Improving a minibinder against a Ruminococcus CinA C-terminal domain-containing protein

The target is a CinA C-terminal domain-containing protein from Ruminococcus.

Target sequence (possibly a single domain): MVSSKFSECNAEKLDKTVNDVVKLLEQKGLTISTAESCTGGLLSELITSVSGASAVFELGICTYSERIKTEFLGVSAGTIRDFGVVSEETALSMVRGLKKCSGADVCVSVTGVAGPSGGTAETPVGTVYIGFDICGRQFVCLPELWKLSDRSRENIRRCAAAFAFETIEKMLMEARTD

Starting minibinder: MSLTLLSKREYDLGDVFLRLDISKDEDGDIVYTARLKFENGTQVFAYSRDLESLIEFVKFLAKIARVFEKAIEEEQ

A model of the two together, with the target as the first chain:
Amino acid sequence: MVSSKFSECNAEKLDKTVNDVVKLLEQKGLTISTAESCTGGLLSELITSVSGASAVFELGICTYSERIKTEFLGVSAGTIRDFGVVSEETALSMVRGLKKCSGADVCVSVTGVAGPSGGTAETPVGTVYIGFDICGRQFVCLPELWKLSDRSRENIRRCAAAFAFETIEKMLMEARTD
Amino acid sequence: MSLTLLSKREYDLGDVFLRLDISKDEDGDIVYTARLKFENGTQVFAYSRDLESLIEFVKFLAKIARVFEKAIEEEQ
């Protein structure tokens, strides 16, 4: 989806992308909500750092435990048991729950292994699923963040945020505004 | 959501690899899933209960990827 360089997450570029997303949302009369786990509120922080964010930002929730994902976003215990808390299925269920509770036009969910611990051979540090519901189009992305040279917790979280906002920007730029 | 796989088809579209799944959800309703793998390794999983809508979205995703790569080539 996003064709940006795999190994880069530039703080200046991220801030510009977030600013552009907020402006696009304002221009189109659209709202955004976030459901975060491994990013811990970073997406919400980035959105609210932009002047005018109150016109577009509906809800940011950090569902950092399995119980809270179930209770607040309706992620079933079966989904977590069968697929894991870090999975395509969990990211999709999180974004669907967020859409249901917030009603935002753009919803984004993040679940993954930011490290430095918690990785396995099957789900290494840098495994981050990012779910989207953008004006009714539902999808989940898995960028290869485990291949980054800098796999520090801070860099994984920032690159996940960068990917999320770059994806939203592209979707909004190519979408019809009817 | 628990899905029962009914069929799958795989396509190599050059700059993207596509797998299309037809599945049944817990209520017996049909769900279509497209799994895309782009040249940079990113995977995208898109879902719809309407096949035509999913196909149009897959085309849209592929177009976005091609536009980005084409713009980069023109900058060089």

All structures and binding effects here come from computation rather than experiment.

The first design makes the replacement S53D in the binder's helix, where serine only grazes the target's R137. The change is computed to be favorable. D53 forms a salt bridge with R137, and this charge pairing probably outweighs the losses elsewhere: binder R35 loses its salt bridge to target E88, and binder Y47 loses its packing against E88 and its backbone hydrogen bond to target Q138. This becomes the working design.

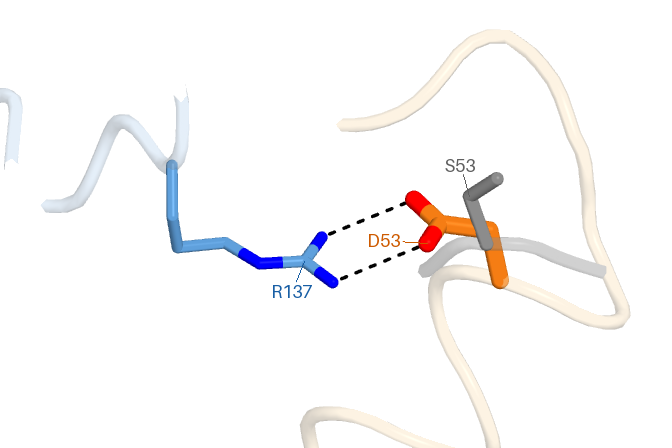
S53D beside target R137, with the old side chain gray, the new one orange and the target blue. These views use one predicted model apiece and draw its polar contacts as dashes; the text goes by what most predictions agree on, which may be fewer bonds.

Next is R35Y+D53S+L61I. On the binder's third strand, R35 now only brushes target E88, while in the helix D53 pairs with target R137 and L61 has no lasting partner. The combination is computed to be strongly unfavorable. The binder shifts and I61 meets target F139, but neither Y35 nor S53 holds a contact. Undoing the helpful aspartate likely explains part of the loss. The working design stays as it is.

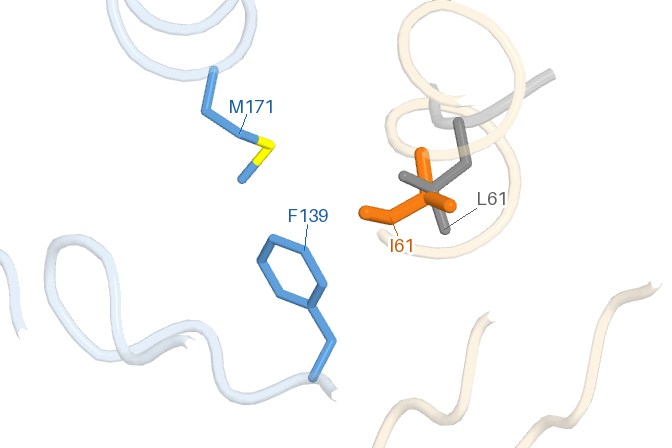
L61I with target F139 and M171.

In G41Y+F45W+F68Y, two replacements fall on the binder's fourth strand, which pairs with a target strand. G41 lightly touches target L142 and E144, and F45 rests against E88 and V140, with a backbone hydrogen bond to the latter. In the helix, F68 contacts target K170. The net effect is computed to be neutral, and the set is not kept. With the binder repositioned, Y41 adds a backbone bond to target E144 and touches F163, W45 extends to Y129 and L142, and Y68 moves to target M1. Added contacts do not necessarily improve predicted binding.

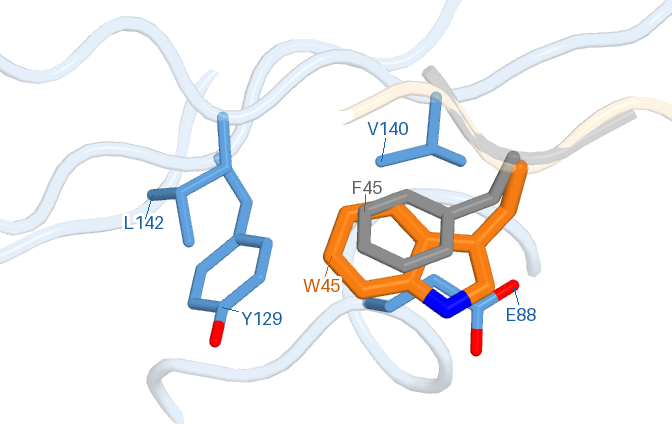
F45W with target E88, Y129, V140 and L142.

D53L+F60I+I64L changes the helix alone. D53 has its salt bridge to target R137, F60 lies against target M171, E174 and A175, and I64 skims target K170, M171 and E174. This design is computed to be strongly unfavorable and is dropped. The binder moves, L53 finds no stable partner, and I60 and L64 lean only on E174. Losing both the salt bridge and the ring's wider packing is a plausible cause, though their shares cannot be separated.

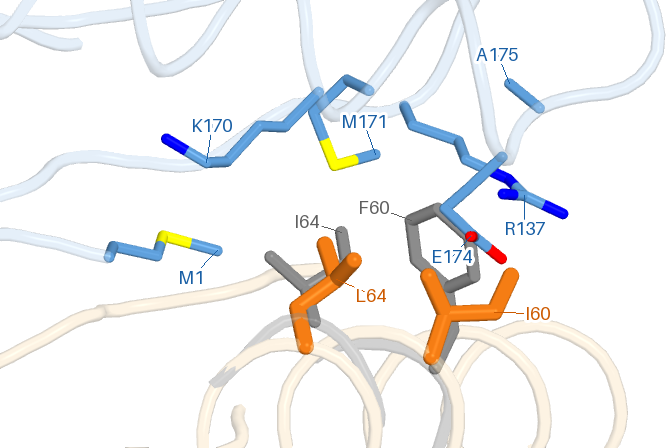
F60I and I64L with target residues including K170, M171, E174 and A175.

F45T+F60Q+I72P replaces the strand phenylalanine beside target E88 and V140, the helix phenylalanine over target M171, E174 and A175, and a loop isoleucine with no regular contact. Together they are computed to be favorable. T45 keeps the backbone bond to V140 and hydrogen bonds to E88. Q60 still lies against M171 and E174, and hydrogen bonds to target R137 and the E174 backbone. P72 stays free of the target. As the binder resettles, its R35 regains the salt bridge to E88 and its Y47 the backbone bond to target Q138. Polar side chains may suit these partly charged patches better than bare rings, but no single replacement can take the credit. All three join S53D in the working design.

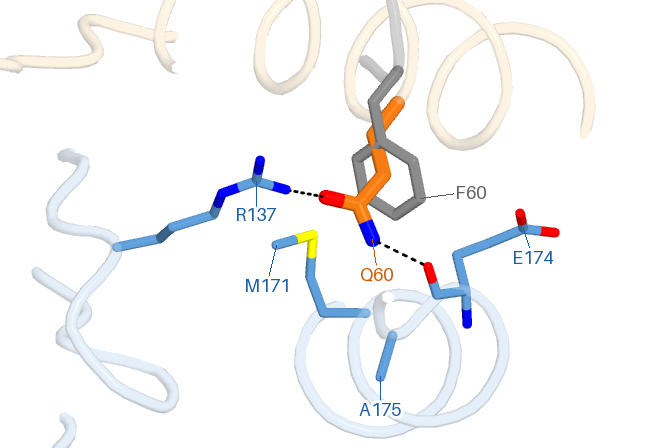
F60Q with target R137, M171, E174 and A175.

I22T alters a residue on the binder's second strand that does not engage the target. It is computed to be neutral. T22 makes no contact either, which probably explains the result despite some reshuffling of contacts elsewhere. The working design keeps I22.

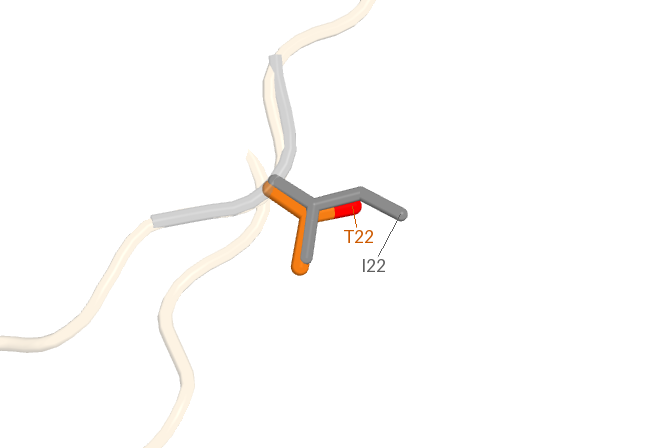
I22T, with no target residue near enough to draw.

In T42N+K63R+I64N, the binder's strand residue T42 starts against target F163, while in the helix K63 forms a salt bridge with target E174 and I64 sits on K170 and M171. The result is computed to be strongly unfavorable. N42 trades F163 for target P143 and a hydrogen bond to the E144 backbone, R63 keeps the salt bridge, and N64 keeps the same neighbors. One possible cost is that a polar amide suits methionine and the carbon chain of lysine less well than isoleucine does. The lost F163 contact may also matter. None of the three is kept.

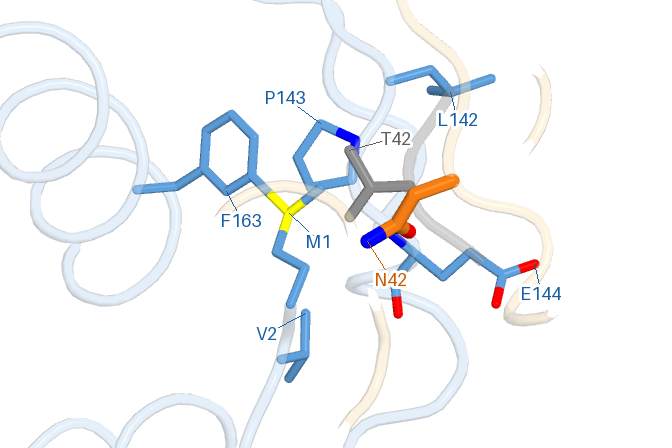
T42N with target residues including P143, E144 and F163.

F68L replaces a helix residue that now rests on target F163 and E166. On its own it is computed to be unfavorable. L68 touches target K170 instead, and binder F57 and Q60 each lose an interaction. Leucine presumably lacks the reach and flat face that let phenylalanine meet the F163 ring, so F68 stays.

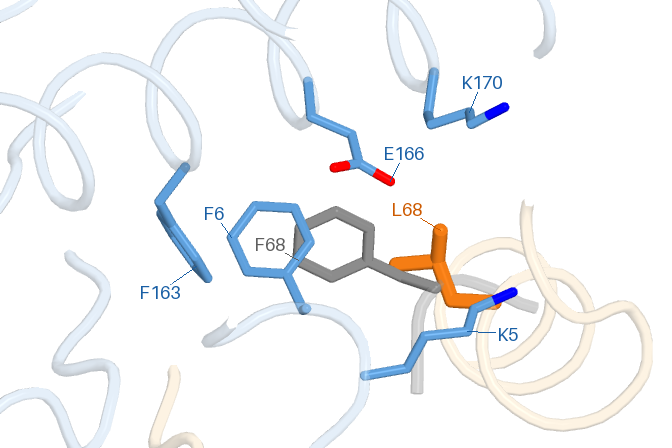
F68L with target residues including F163, E166 and K170.

On the fourth strand, Q43W changes a residue that both lies against target L142 and hydrogen bonds with it backbone to backbone. The replacement is computed to be unfavorable and is set aside. W43 retains the bond but loses the packing, and binder F57 and F68 lose touch with target M171 and E166, respectively. The rigid indole may be unable to lie along L142 as flexible glutamine does.

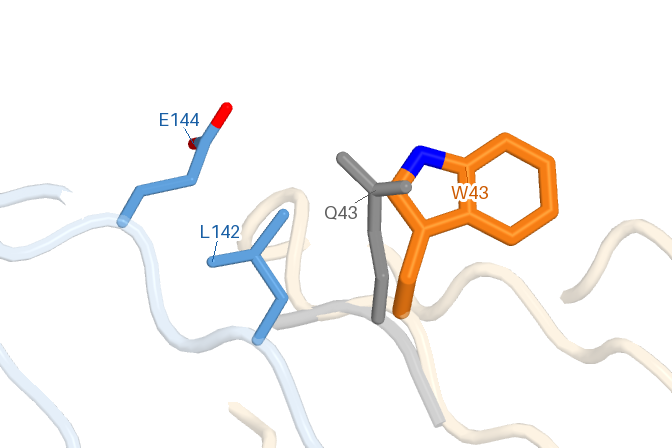
Q43W with target L142 and E144.

G41H adds a side chain on the same strand, where glycine only brushes target L142 and E144. This is computed to be strongly unfavorable. H41 settles against E144 and binder F57 loses target Q138, which hardly explains so large a drop. Glycine may allow a useful backbone shape, although tyrosine was tolerated here in an earlier combination, so bulk alone is a doubtful explanation. G41 remains.

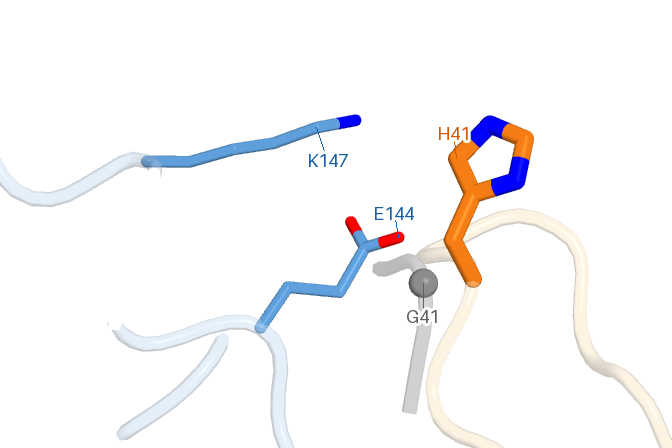
G41H with target E144 and K147.

R35G+F68H+A71L changes the arginine paired with target E88, the ring against target F163 and E166, and a loop alanine with no stable contact. The design is computed to be strongly unfavorable and is discarded. G35 no longer reaches the target, H68 only grazes target V2 and K170, and L71 just brushes target S3. Giving up both a salt bridge and aromatic packing is the likely problem, and glycine may also loosen the strand.

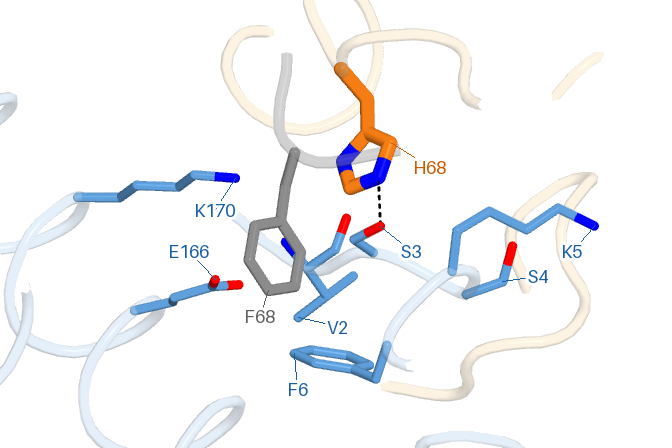
F68H with target residues including V2, E166 and K170.

R35Y+K37R+F57W again replaces the partner of target E88, along with its noncontacting strand neighbor K37 and the helix residue F57, which nestles among target R137, Q138, F139 and M171. These replacements are computed to be strongly unfavorable. Y35 has only a glancing contact with E88, R37 has none, and W57 keeps the same neighbors. The lost salt bridge is the visible suspect, though tryptophan's bulk could contribute. The working design is unchanged.

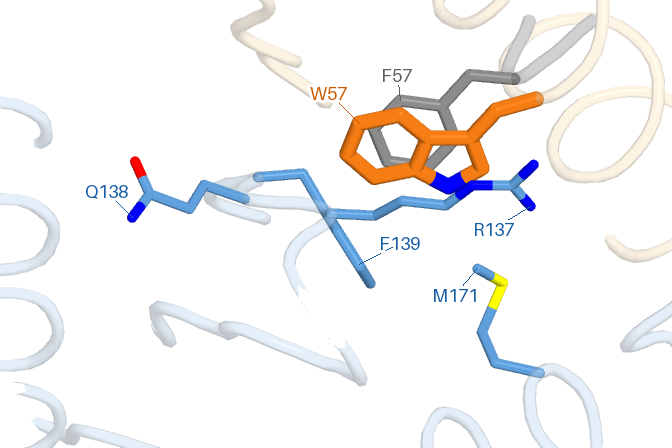
F57W, as part of R35Y+K37R+F57W, with target R137, Q138, F139 and M171.

F57W+I64Q+A71Y combines that same replacement at F57 with changes to I64, which covers target K170 and M171, and the unengaged loop residue A71. It too is computed to be strongly unfavorable and is not kept. The binder shifts, W57 loses target Q138, Q64 exchanges K170 for target E174, and Y71 finds no partner. Both designs with W57 fare badly, as do both with an amide at position 64, but neither change is tested alone.

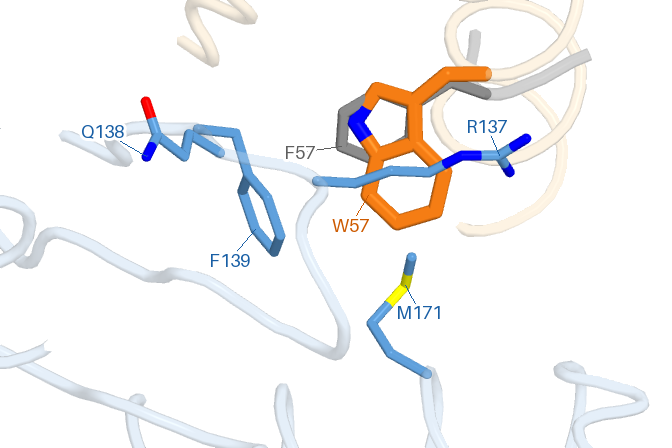
F57W, as part of F57W+I64Q+A71Y, with target R137, Q138, F139 and M171.

E73D shortens an acidic side chain in the loop after the binder's helix, where glutamate has no persistent target contact. The replacement is computed to be favorable. D73 lies against target L148 and S149 and hydrogen bonds to both the side chain and backbone of S149, while binder V44 and F68 lose target F139 and E166, respectively. Since the charge is unchanged, the gain probably comes from geometry, with the shorter side chain placing its carboxylate where the target loop can bond to it. D73 enters the working design.

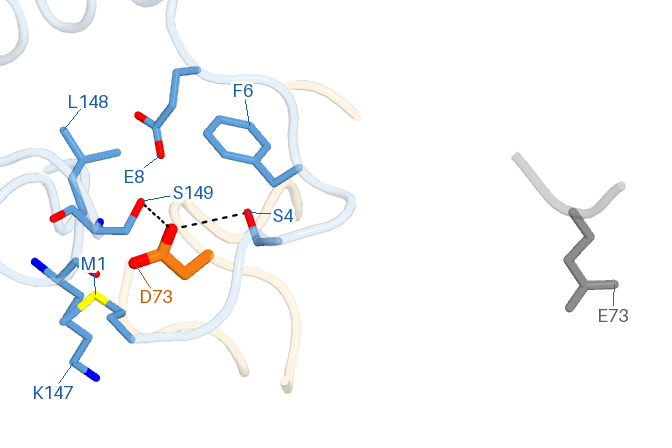
E73D, with the previous binder overlaid on the new pose, near target residues including K147, L148 and S149.

K63R changes a helix lysine that, in this working design, touches target E174 without a salt bridge. Its effect is computed to be neutral. R63 keeps the contact and adds a salt bridge, perhaps worth little where water competes for both charges. This also suggests that K63R was not the main trouble in T42N+K63R+I64N. K63 is retained.

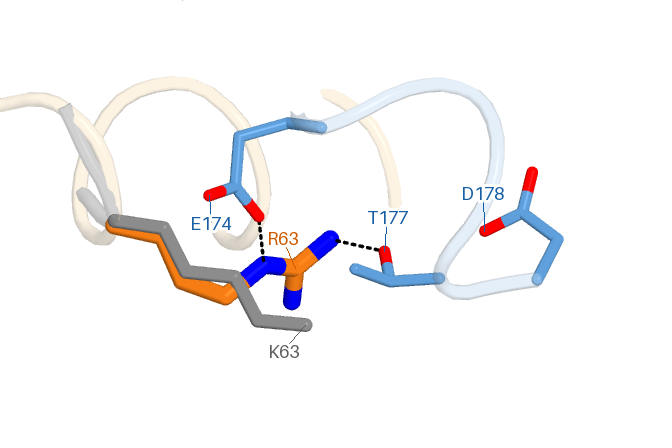
K63R with target E174, T177 and D178.

The best design overall is F45T+S53D+F60Q+I72P+E73D. It is computed to be far more favorable than the start, and its interface is predicted with confidence.

Final sequence: MSLTLLSKREYDLGDVFLRLDISKDEDGDIVYTARLKFENGTQVTAYSRDLEDLIEFVKQLAKIARVFEKAPDEEQ

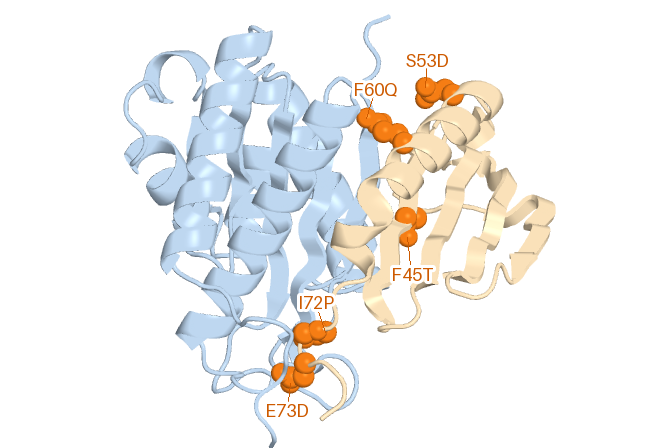
The final complex, with the target pale blue, the binder pale orange and side chains that differ from the start as orange spheres.

Against this target, the predictions favor a binder strand that pairs with the backbone of target Q138, V140 and L142, here through Y47, T45 and Q43. Around it they favor polar partners for the target's charges: binder R35, T45 and Y47 for E88, and binder D53 and Q60 for R137. The helix supplies nonpolar packing, with F57 and L61 at target F139, I64 at target K170 and M171, and F68 at target F163. Beyond the helix, a short acidic side chain at position 73 suits target S149.

The clearest evidence, from single replacements, supports aspartate at binder positions 53 and 73 and argues against histidine at 41, tryptophan at 43 and leucine at 68. Less certainly, because these changes come only in combinations, the predictions also disfavor removing R35, enlarging F57 to tryptophan or making I64 polar.